# Editing a minibinder against a bacterial DNA methyltransferase

The target is a bacterial site-specific DNA-methyltransferase (adenine-specific).

Target sequence: MASQELNQALWNAANVMRSTMSADEYKDYLLGMIFYKYLSDRQLYAVVDLLEDRQPESLDEAQQLYEEARQGEDWDDLKAELEENYSFAIEPQYTFTALYNEINNKTFTTDHLRQTMRDIEQGGEAIRGQKLYEDLFEDFDIDSKSLGTTPAKRNAMLSDVIKELAQIDFTQYGADALGDAYEYLIGQFAAGSGKKAGEFFTPQAVSELITRIVTKGKEGEPAFSIYDKIIAELIQGYSV

Starting binder: DRREKLRLEIKAMTAAYMIWKLRKKLAKLLSSKDKDEEKIKKVIRRIKFNEEELKELIKEYIKLQQ

The predicted pose of the binder on its target:
């Protein structure tokens, strides 16, 4: 099944970071990077769907179409459509695929990754004075010495992670496969930290809820109840 | 259809990721020696907002599968 290949790629990316970081340190970077990869790939899917009413054949094909659309006269309309439907638009030069191509061309800088994460965080509607996605990537500190003691070492670390995650094409996976991949990674992190704490503070609970809803296909009441219980237990467990 | 499913998936996954991050932030604030009550209240409000959004997105997604 495709999930074995996906889990291997995710584990390989985790192993890049494990060489210098503890599980508590690298999990936030890895999960943040995987989420950025997911959003970027889905944006490329959305671009091809909007422009040509089909699925992309590959990330490279989708990237090329997006770059061409950036130079076209309908760009403002395309960007507005992406923002309306998905809350943000990742510019073509800031997609995960673009950063991977920069690594292959030896022009990648960590500033480009920082910029795309900021652009995503600035997306979404402001509600009661709070931007919806404010601080979405705050746990991803590109300047952290944990990633490397020098800028060159941090660039190399992030480049290696990007290379491993580039083996995944989320345009070819449904929501179930992404949920399974998150479940796999949460299982790896939980084995290192203790199950109860991991359940309350990892995407496993969230991925499980989404997976349950997808597989049930009707009334999501049990999923909502599980959500409410997880939140209540978190607040109770730490209010004392 | 394909576009509406994709739209709902992205928004739901983003809300779910945001809830996970906010829960982690809440746990850190609650375990701090100097509890910052205003930050704690803000995080709880953001968690509740994203929970409500996710619930609505999930309802819409289920309708599309029927």
């Amino acid at each position: 099944m495709a999930s074995q290949e996906l889990n291997q790629a995710l584990w390989n990316a985790a192993n890049v970071m494990r060489s210098t970081m503890s599980a508590d340190e690298y999990k936030d970077y890895l999960l943040g990077m995987i989420f950025y990869k997911y959003l970027s790939d889905r944006q490329l899917y959305a671009v091809v769907d909007l422009l040509e009413d089909r699925q992309p054949e590959s990330l490279d094909e989708a990237q090329q179409l997006y770059e061409e659309a950036r130079q076209g006269e309908d760009w403002d309309d395309l960007k507005a459509e992406l923002e309306e439907n998905y809350s943000f638009a990742i510019e073509p030069q800031y997609t995960f695929t673009a950063l991977y191509n920069e690594i292959n061309n030896k022009t990648f800088t960590t500033d480009h990754l920082r910029q795309t994460m900021r652009d995503i965080e600035q997306g979404g509607e402001a509600i009661r004075g709070q931007k919806l996605y404010e601080d979405l990537f705050e746990d991803f500190d590109i300047d952290s010495k944990s990633l490397g003691t020098t800028p060159a070492k941090r660039n190399a670390m992030l480049s290696d992670v990007i290379k491993e995650l580039a083996q995944i094409d989320f345009t070819q996976y449904g929501a179930d496969a992404l949920g399974d991949a998150y479940e796999y990674l949460i299982g790896q992190f939980a084995a290192g930290s203790g199950k109860k704490a991991g359940e309350f503070f990892t995407p496993q609970a969230v991925s499980e809820l989404i997976t349950r809803i997808v597989t049930k296909g009707k009334e999501g009441e049990p999923a909502f109840s599980i959500y409410d219980k997880i939140i209540a237990e978190l607040i109770q467990g730490y209010s004392v | 259809d394909r576009r509406e499913k994709l739209r709902l998936e992205i928004k739901a996954m983003t809300a779910a990721y945001m809830i996970w991050k906010l829960r982690k932030k809440l746990a850190k604030l609650l375990s701090s020696k100097d509890k910052d009550e205003e930050k704690i209240k803000k995080v709880i409000r953001r968690i509740k907002f994203n929970e409500e959004e996710l619930k609505e997105l999930i309802k819409e997604y289920i309708k599309l599968q029927q």

Every structure and binding outcome here is a computational prediction, not a measurement.

## I10V and L30A

Relative to the starting design, I10V and L30A make the minibinder a better predicted binder. Both shorten side chains on its first helix. Val10 packs against the target's Arg42 and Tyr86 just as Ile10 does, while Ala30 gives up the leucine's contact with target Tyr238. These contacts don't explain the gain, and neither edit can be credited alone. Both carry forward into the current lead.

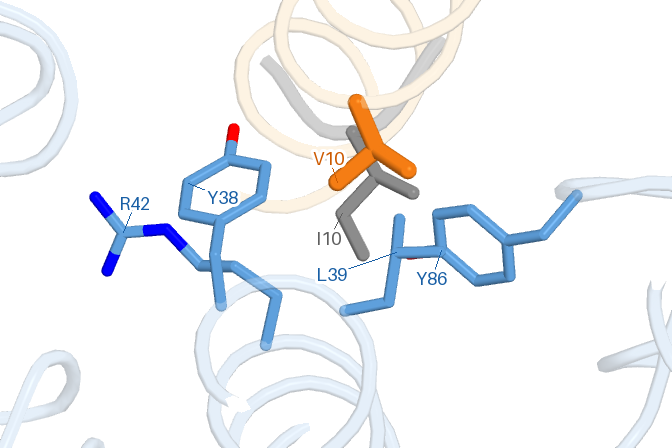
I10V beside target Tyr38, Leu39, Arg42 and Tyr86, with the old side chain in gray, the new one in orange and target residues in blue. Each close-up shows one of several predicted models, with close polar atoms joined by dashes; the discussion ignores those that don't recur across predictions.

## L6F and L54I

The predicted effect of L6F and L54I on binding is detrimental. Leu6, on the first helix, rests against the target's Arg42, Tyr45 and Ala46. Phe6 loses Ala46, and the binder's nearby Glu9 drops its hydrogen bond to target Tyr38. Position 54, on the second helix, has no consistent target contact before or after. An awkward fit for the ring is plausible, though the pairing leaves the cause open.

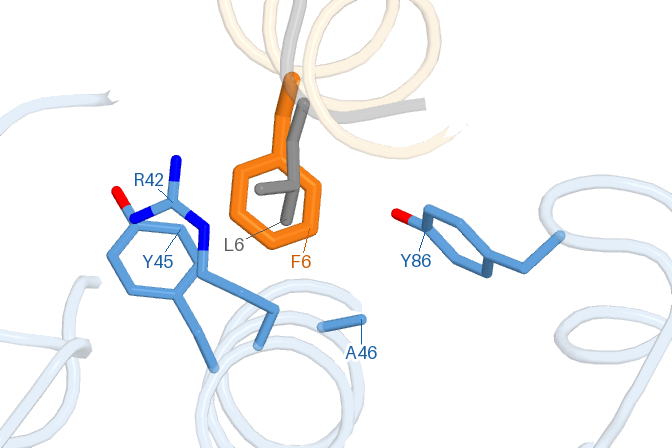
L6F with target Arg42, Tyr45, Ala46 and Tyr86.

## K25W and K59P

With K25W and K59P, predicted binding appears unaffected. Lys25, on the first helix, trades its salt bridge to the target's Glu138 for tryptophan packing against Asp135 and Glu138. Position 59, on the second helix, stays off the target as either lysine or proline. The binder shifts and its Glu53 pairs with target Arg128, which may offset the lost bridge. Neither edit is kept.

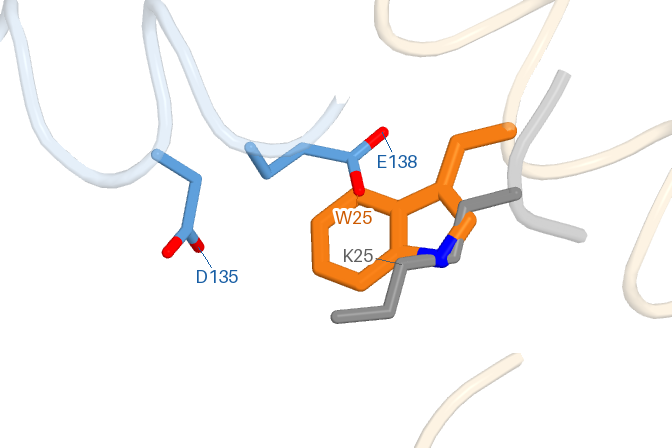
K25W with target Asp135 and Glu138.

## R23I

Carrying R23I, the binder is expected to bind worse than the current lead. Arg23, on the first helix, lies against the target's Ile231, whereas Ile23 meets Tyr227 as the binder repositions. No salt bridge is lost at this position, so the reason is unclear, but a short, branched side chain may adapt less well than a long, flexible one.

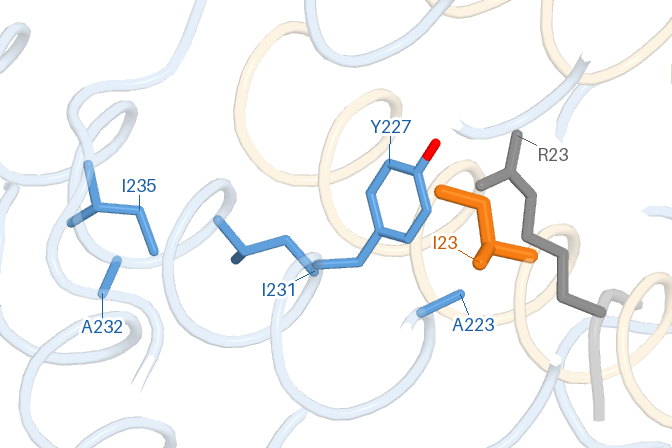
R23I with target Ala223, Tyr227, Ile231, Ala232 and Ile235.

## M18Q

Relative to the current lead, M18Q makes for a better binder in the prediction. Met18, midway along the first helix, simply packs against Leu136 in a target loop. Gln18 keeps that contact and adds hydrogen bonds to the backbone of Leu132 and Glu134. The binder's Lys11 and Thr14 also settle against target Leu132, although its Lys21 loses a salt bridge to target Asp139.

Loops often leave backbone groups available for hydrogen bonding. Glutamine has about the reach of methionine but ends in an amide that can satisfy them, which probably explains the gain. M18Q joins the current lead.

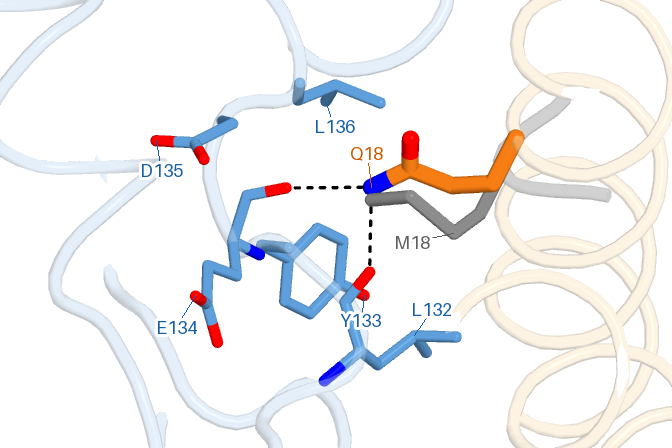
M18Q with target Leu132, Tyr133, Glu134, Asp135 and Leu136.

## K28R

The modelled effect of K28R is neutral. Neither lysine nor arginine at this first-helix position holds a contact with the target, and the charge is unchanged. A new salt bridge from the binder's Arg46 to target Asp135 brings no clear benefit, so Lys28 stays.

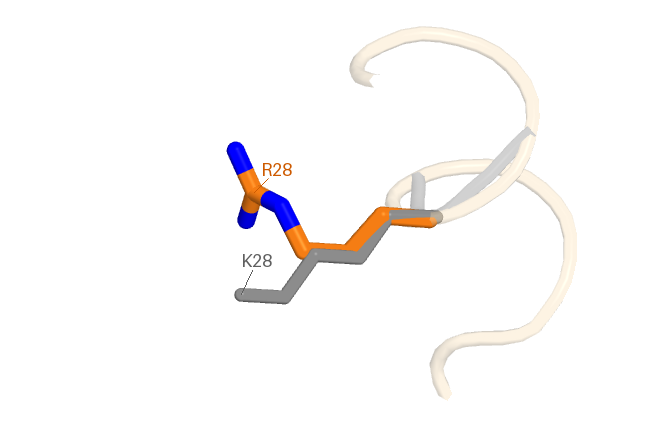
K28R, with the old binder overlaid on the new pose and no target residue near enough to draw.

## I40M and N50Y

In the presence of I40M and N50Y, computed binding appears unchanged. Both sit on the second helix, where position 40 remains away from the target. Asn50 only grazes the target's Leu132, while Tyr50 packs against Gln130 and Leu132 and hydrogen bonds to Gln130 and the backbone of Lys131 and Leu132. Meanwhile, the binder's Leu6 and Lys11 lose touch with target Tyr86. Gains and losses may cancel, and the pair is set aside.

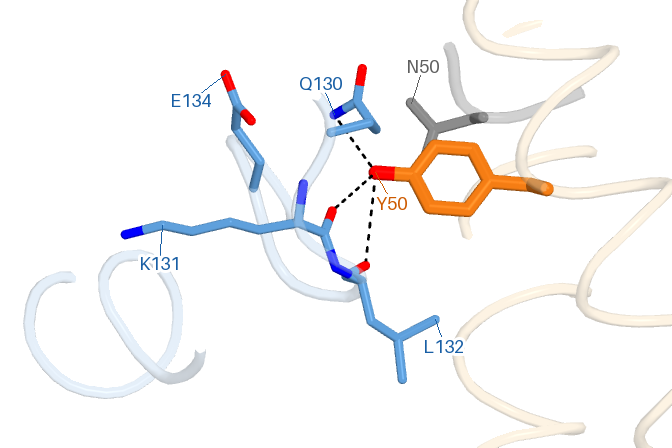
N50Y with target Gln130, Lys131, Leu132 and Glu134.

## K21F

Carrying K21F, the binder is predicted to bind far worse than the current lead. Lys21 reaches from the first helix into an acidic target loop, hydrogen bonding to the backbone of Asp135 and Leu136, forming a salt bridge with Glu138 and packing against Glu138 and Asp139.

Phe21 retains only the packing on Glu138, and the binder moves. A ring with no charge or hydrogen bond donor probably leaves the loop's oxygens without a partner.

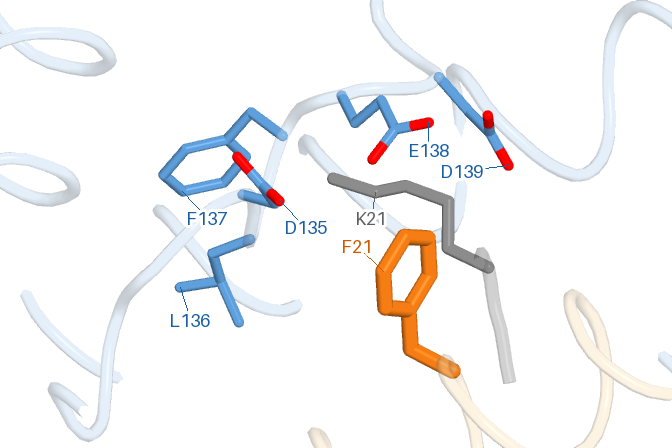
K21F with target Asp135, Leu136, Phe137, Glu138 and Asp139.

## K21R

Relative to the current lead, K21R gives an equivalent predicted binder. Arg21 loses the hydrogen bond to the target's Leu136 backbone but preserves the one to Asp135, along with the Glu138 salt bridge. Together with the phenylalanine result, this suggests that the site needs a positively charged donor and accepts either shape. Lys21 remains.

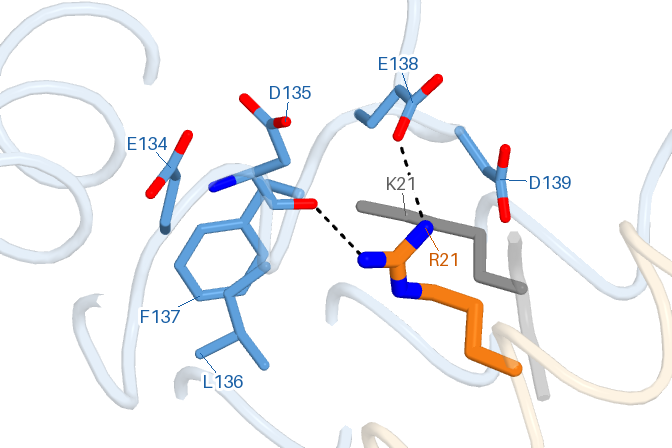
K21R with target Glu134, Asp135, Leu136, Phe137, Glu138 and Asp139.

## R2E

The effect of R2E on predicted binding is unfavorable. At the start of the first helix, Arg2 packs against the target's Tyr45, forms salt bridges with Asp49 and Asp53, and hydrogen bonds to the Asp53 backbone. Glu2 maintains none of this. Reversing the charge likely turns attraction to these aspartates into repulsion.

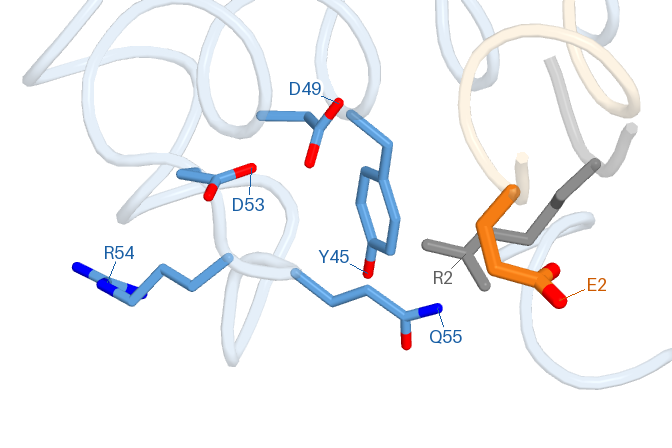
R2E with target Tyr45, Asp49, Asp53, Arg54 and Gln55.

## L6D and Y17H

With L6D and Y17H present, modelled binding appears about the same. Asp6 replaces leucine's packing against the target's Arg42, Tyr45, Ala46 and Tyr86 with a salt bridge to Arg42 and a hydrogen bond to Tyr86. The binder's Glu9, however, loses its bonds to target Arg42 and Tyr38.

Farther along the first helix, Tyr17 packs against the target's Phe35, Leu136 and Tyr182. His17 loses Leu136 but adds a hydrogen bond to Tyr182. Polar bonds seem to make up for lost packing, though one edit could be masking the other. Neither carries forward.

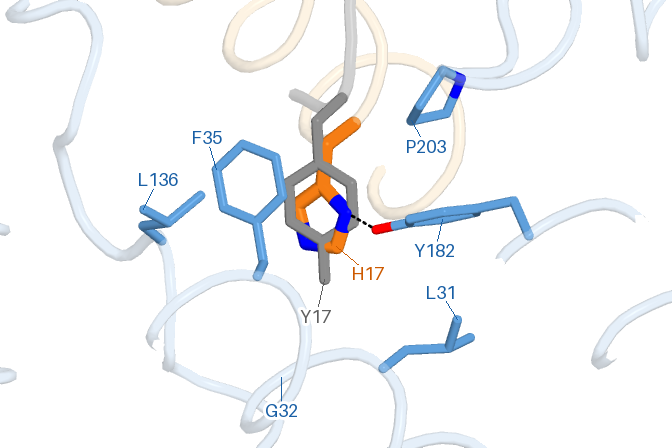
Y17H with target Leu31, Gly32, Phe35, Leu136, Tyr182 and Pro203.

## R45Y

Carrying R45Y, the binder is expected to bind much like the current lead. Arg45, on the second helix, just brushes the target's Gln130, while Tyr45 hydrogen bonds to the backbone of Arg128. A bond at the interface's edge may be worth little when water can serve equally well. The edit is not kept.

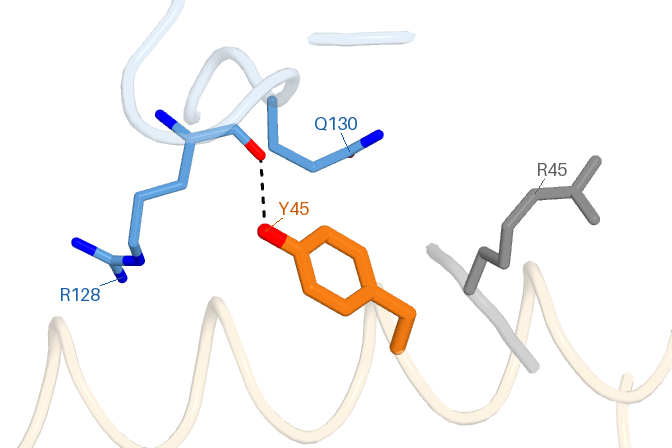
R45Y with target Arg128 and Gln130.

## L54F

Compared with the current lead, L54F yields an equally good predicted binder. In the lead, Leu54 on the second helix touches the target's Leu209, whereas Phe54 finds no lasting partner. That contact seems dispensable, but with nothing gained, leucine stays.

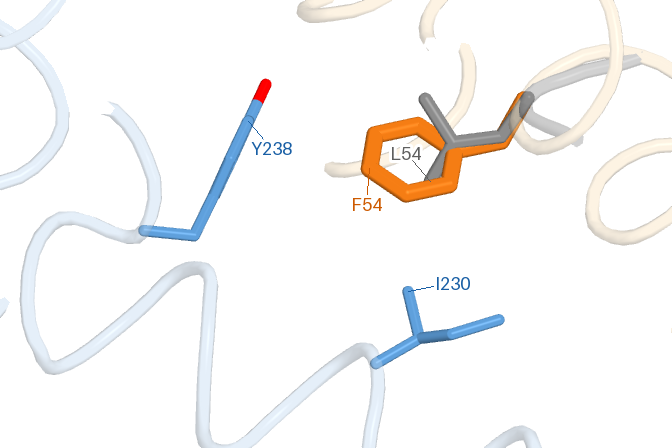
L54F with target Ile230 and Tyr238, with the old binder overlaid on the new pose.

## L6F and Y17F

The computed effect of L6F and Y17F is detrimental. Phe17 keeps the tyrosine's packing against the target's Phe35, Leu136 and Tyr182 and adds Leu31. Phe6, unlike leucine, only skims target Arg42, Tyr45, Gln55 and Tyr86. The binder shifts, and its Glu9 again loses the hydrogen bond to target Tyr38. Both variants containing L6F fare worse, making that ring the likelier cause, although it is never tested alone.

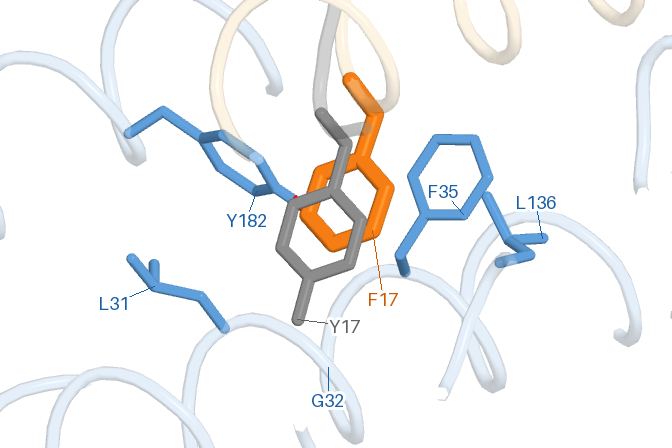
Y17F with target Leu31, Gly32, Phe35, Leu136 and Tyr182.

## A12E

In the presence of A12E, predicted binding appears diminished. Ala12, on the first helix, lightly touches the target's Ile213, and Glu12 makes no stable contact. The pose changes, separating the binder's Glu9 from target Tyr38 and Arg42. A larger, charged side chain may be hard to accommodate beside the hydrophobic isoleucine.

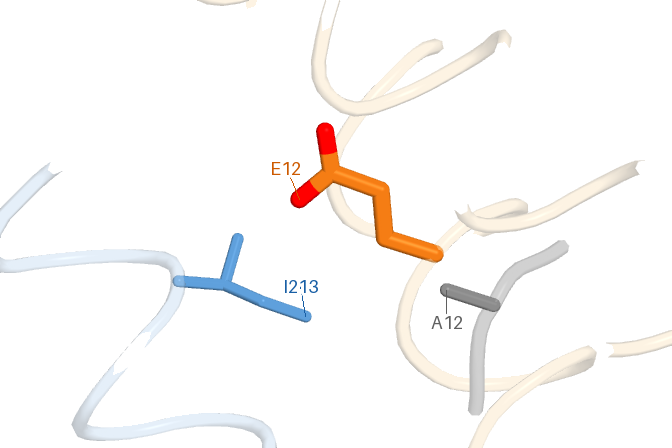
A12E with target Ile213.

## R7Y and E9W

Carrying R7Y and E9W, the binder is predicted to bind much worse than the current lead. Both lie early in the first helix. Tyr7 keeps the arginine's contact with the target's Asn85 and adds Tyr86. Trp9 still packs against target Ala175, and gains a hydrogen bond to its backbone and contact with Ser207, but it forfeits glutamate's bonds to Tyr38 and Arg42. The binder's Leu6 also loses some packing. Removing Glu9's polar links is a plausible cause, but this variant cannot separate the edits.

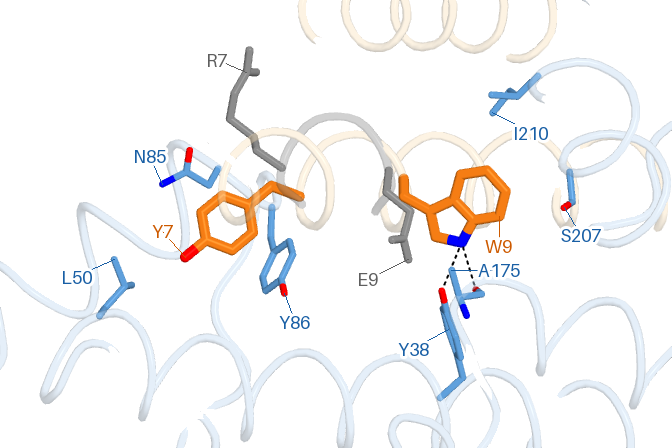
E9W and R7Y with target Tyr38, Leu50, Asn85, Tyr86, Ala175, Ser207 and Ile210.

## K55A

Relative to the current lead, K55A leaves an equivalent binder in the prediction. Neither Lys55 nor Ala55, on the second helix, engages the target consistently. The binder shifts and its Trp20 and Arg23 come away from target Phe201, at no evident cost. The edit is not adopted.

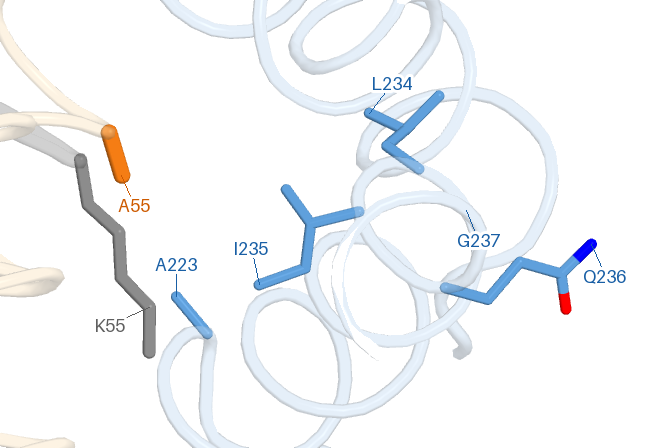
K55A with target Ala223, Leu234, Ile235, Gln236 and Gly237.

## The final design

The best design carries I10V, L30A and M18Q. It is predicted to bind far better than the starting design, with a confidently modelled interface.

Final binder: DRREKLRLEVKAMTAAYQIWKLRKKLAKLASSKDKDEEKIKKVIRRIKFNEEELKELIKEYIKLQQ

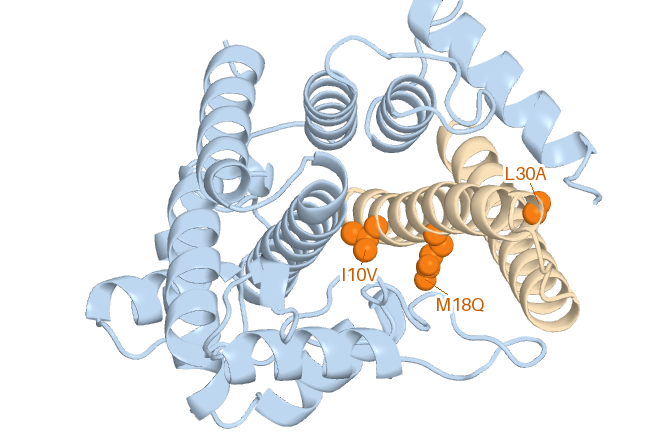
The final complex, with the target in pale blue, the binder in pale orange and side chains that differ from the start as orange spheres.

## What this target wants

The predictions favor a first helix with a mostly hydrophobic face and well-matched polar groups alongside it. The binder's Leu6, Val10, Met13, Tyr17 and Trp20 cover a target surface that includes Leu31, Phe35, Tyr38, Tyr86 and Tyr182. Of these, Met13 and Trp20 are untested.

The clearest preferences are polar. Binder position 18 favors glutamine, whose amide reaches the backbone of target Leu132 and Glu134. Position 21 favors lysine or arginine against the loop around target Glu138, and position 2 favors a positive charge near target Asp49 and Asp53. Glu9 looks worth keeping for target Tyr38 and Arg42, though the evidence is indirect.

The predictions argue against phenylalanine at binder position 21, glutamate at 2 or 12, and isoleucine at 23. Less certainly, they disfavor bulky rings at 6 and 9. The second helix tolerates several substitutions, but its added contacts with the target loop around Gln130 bring no predicted gain.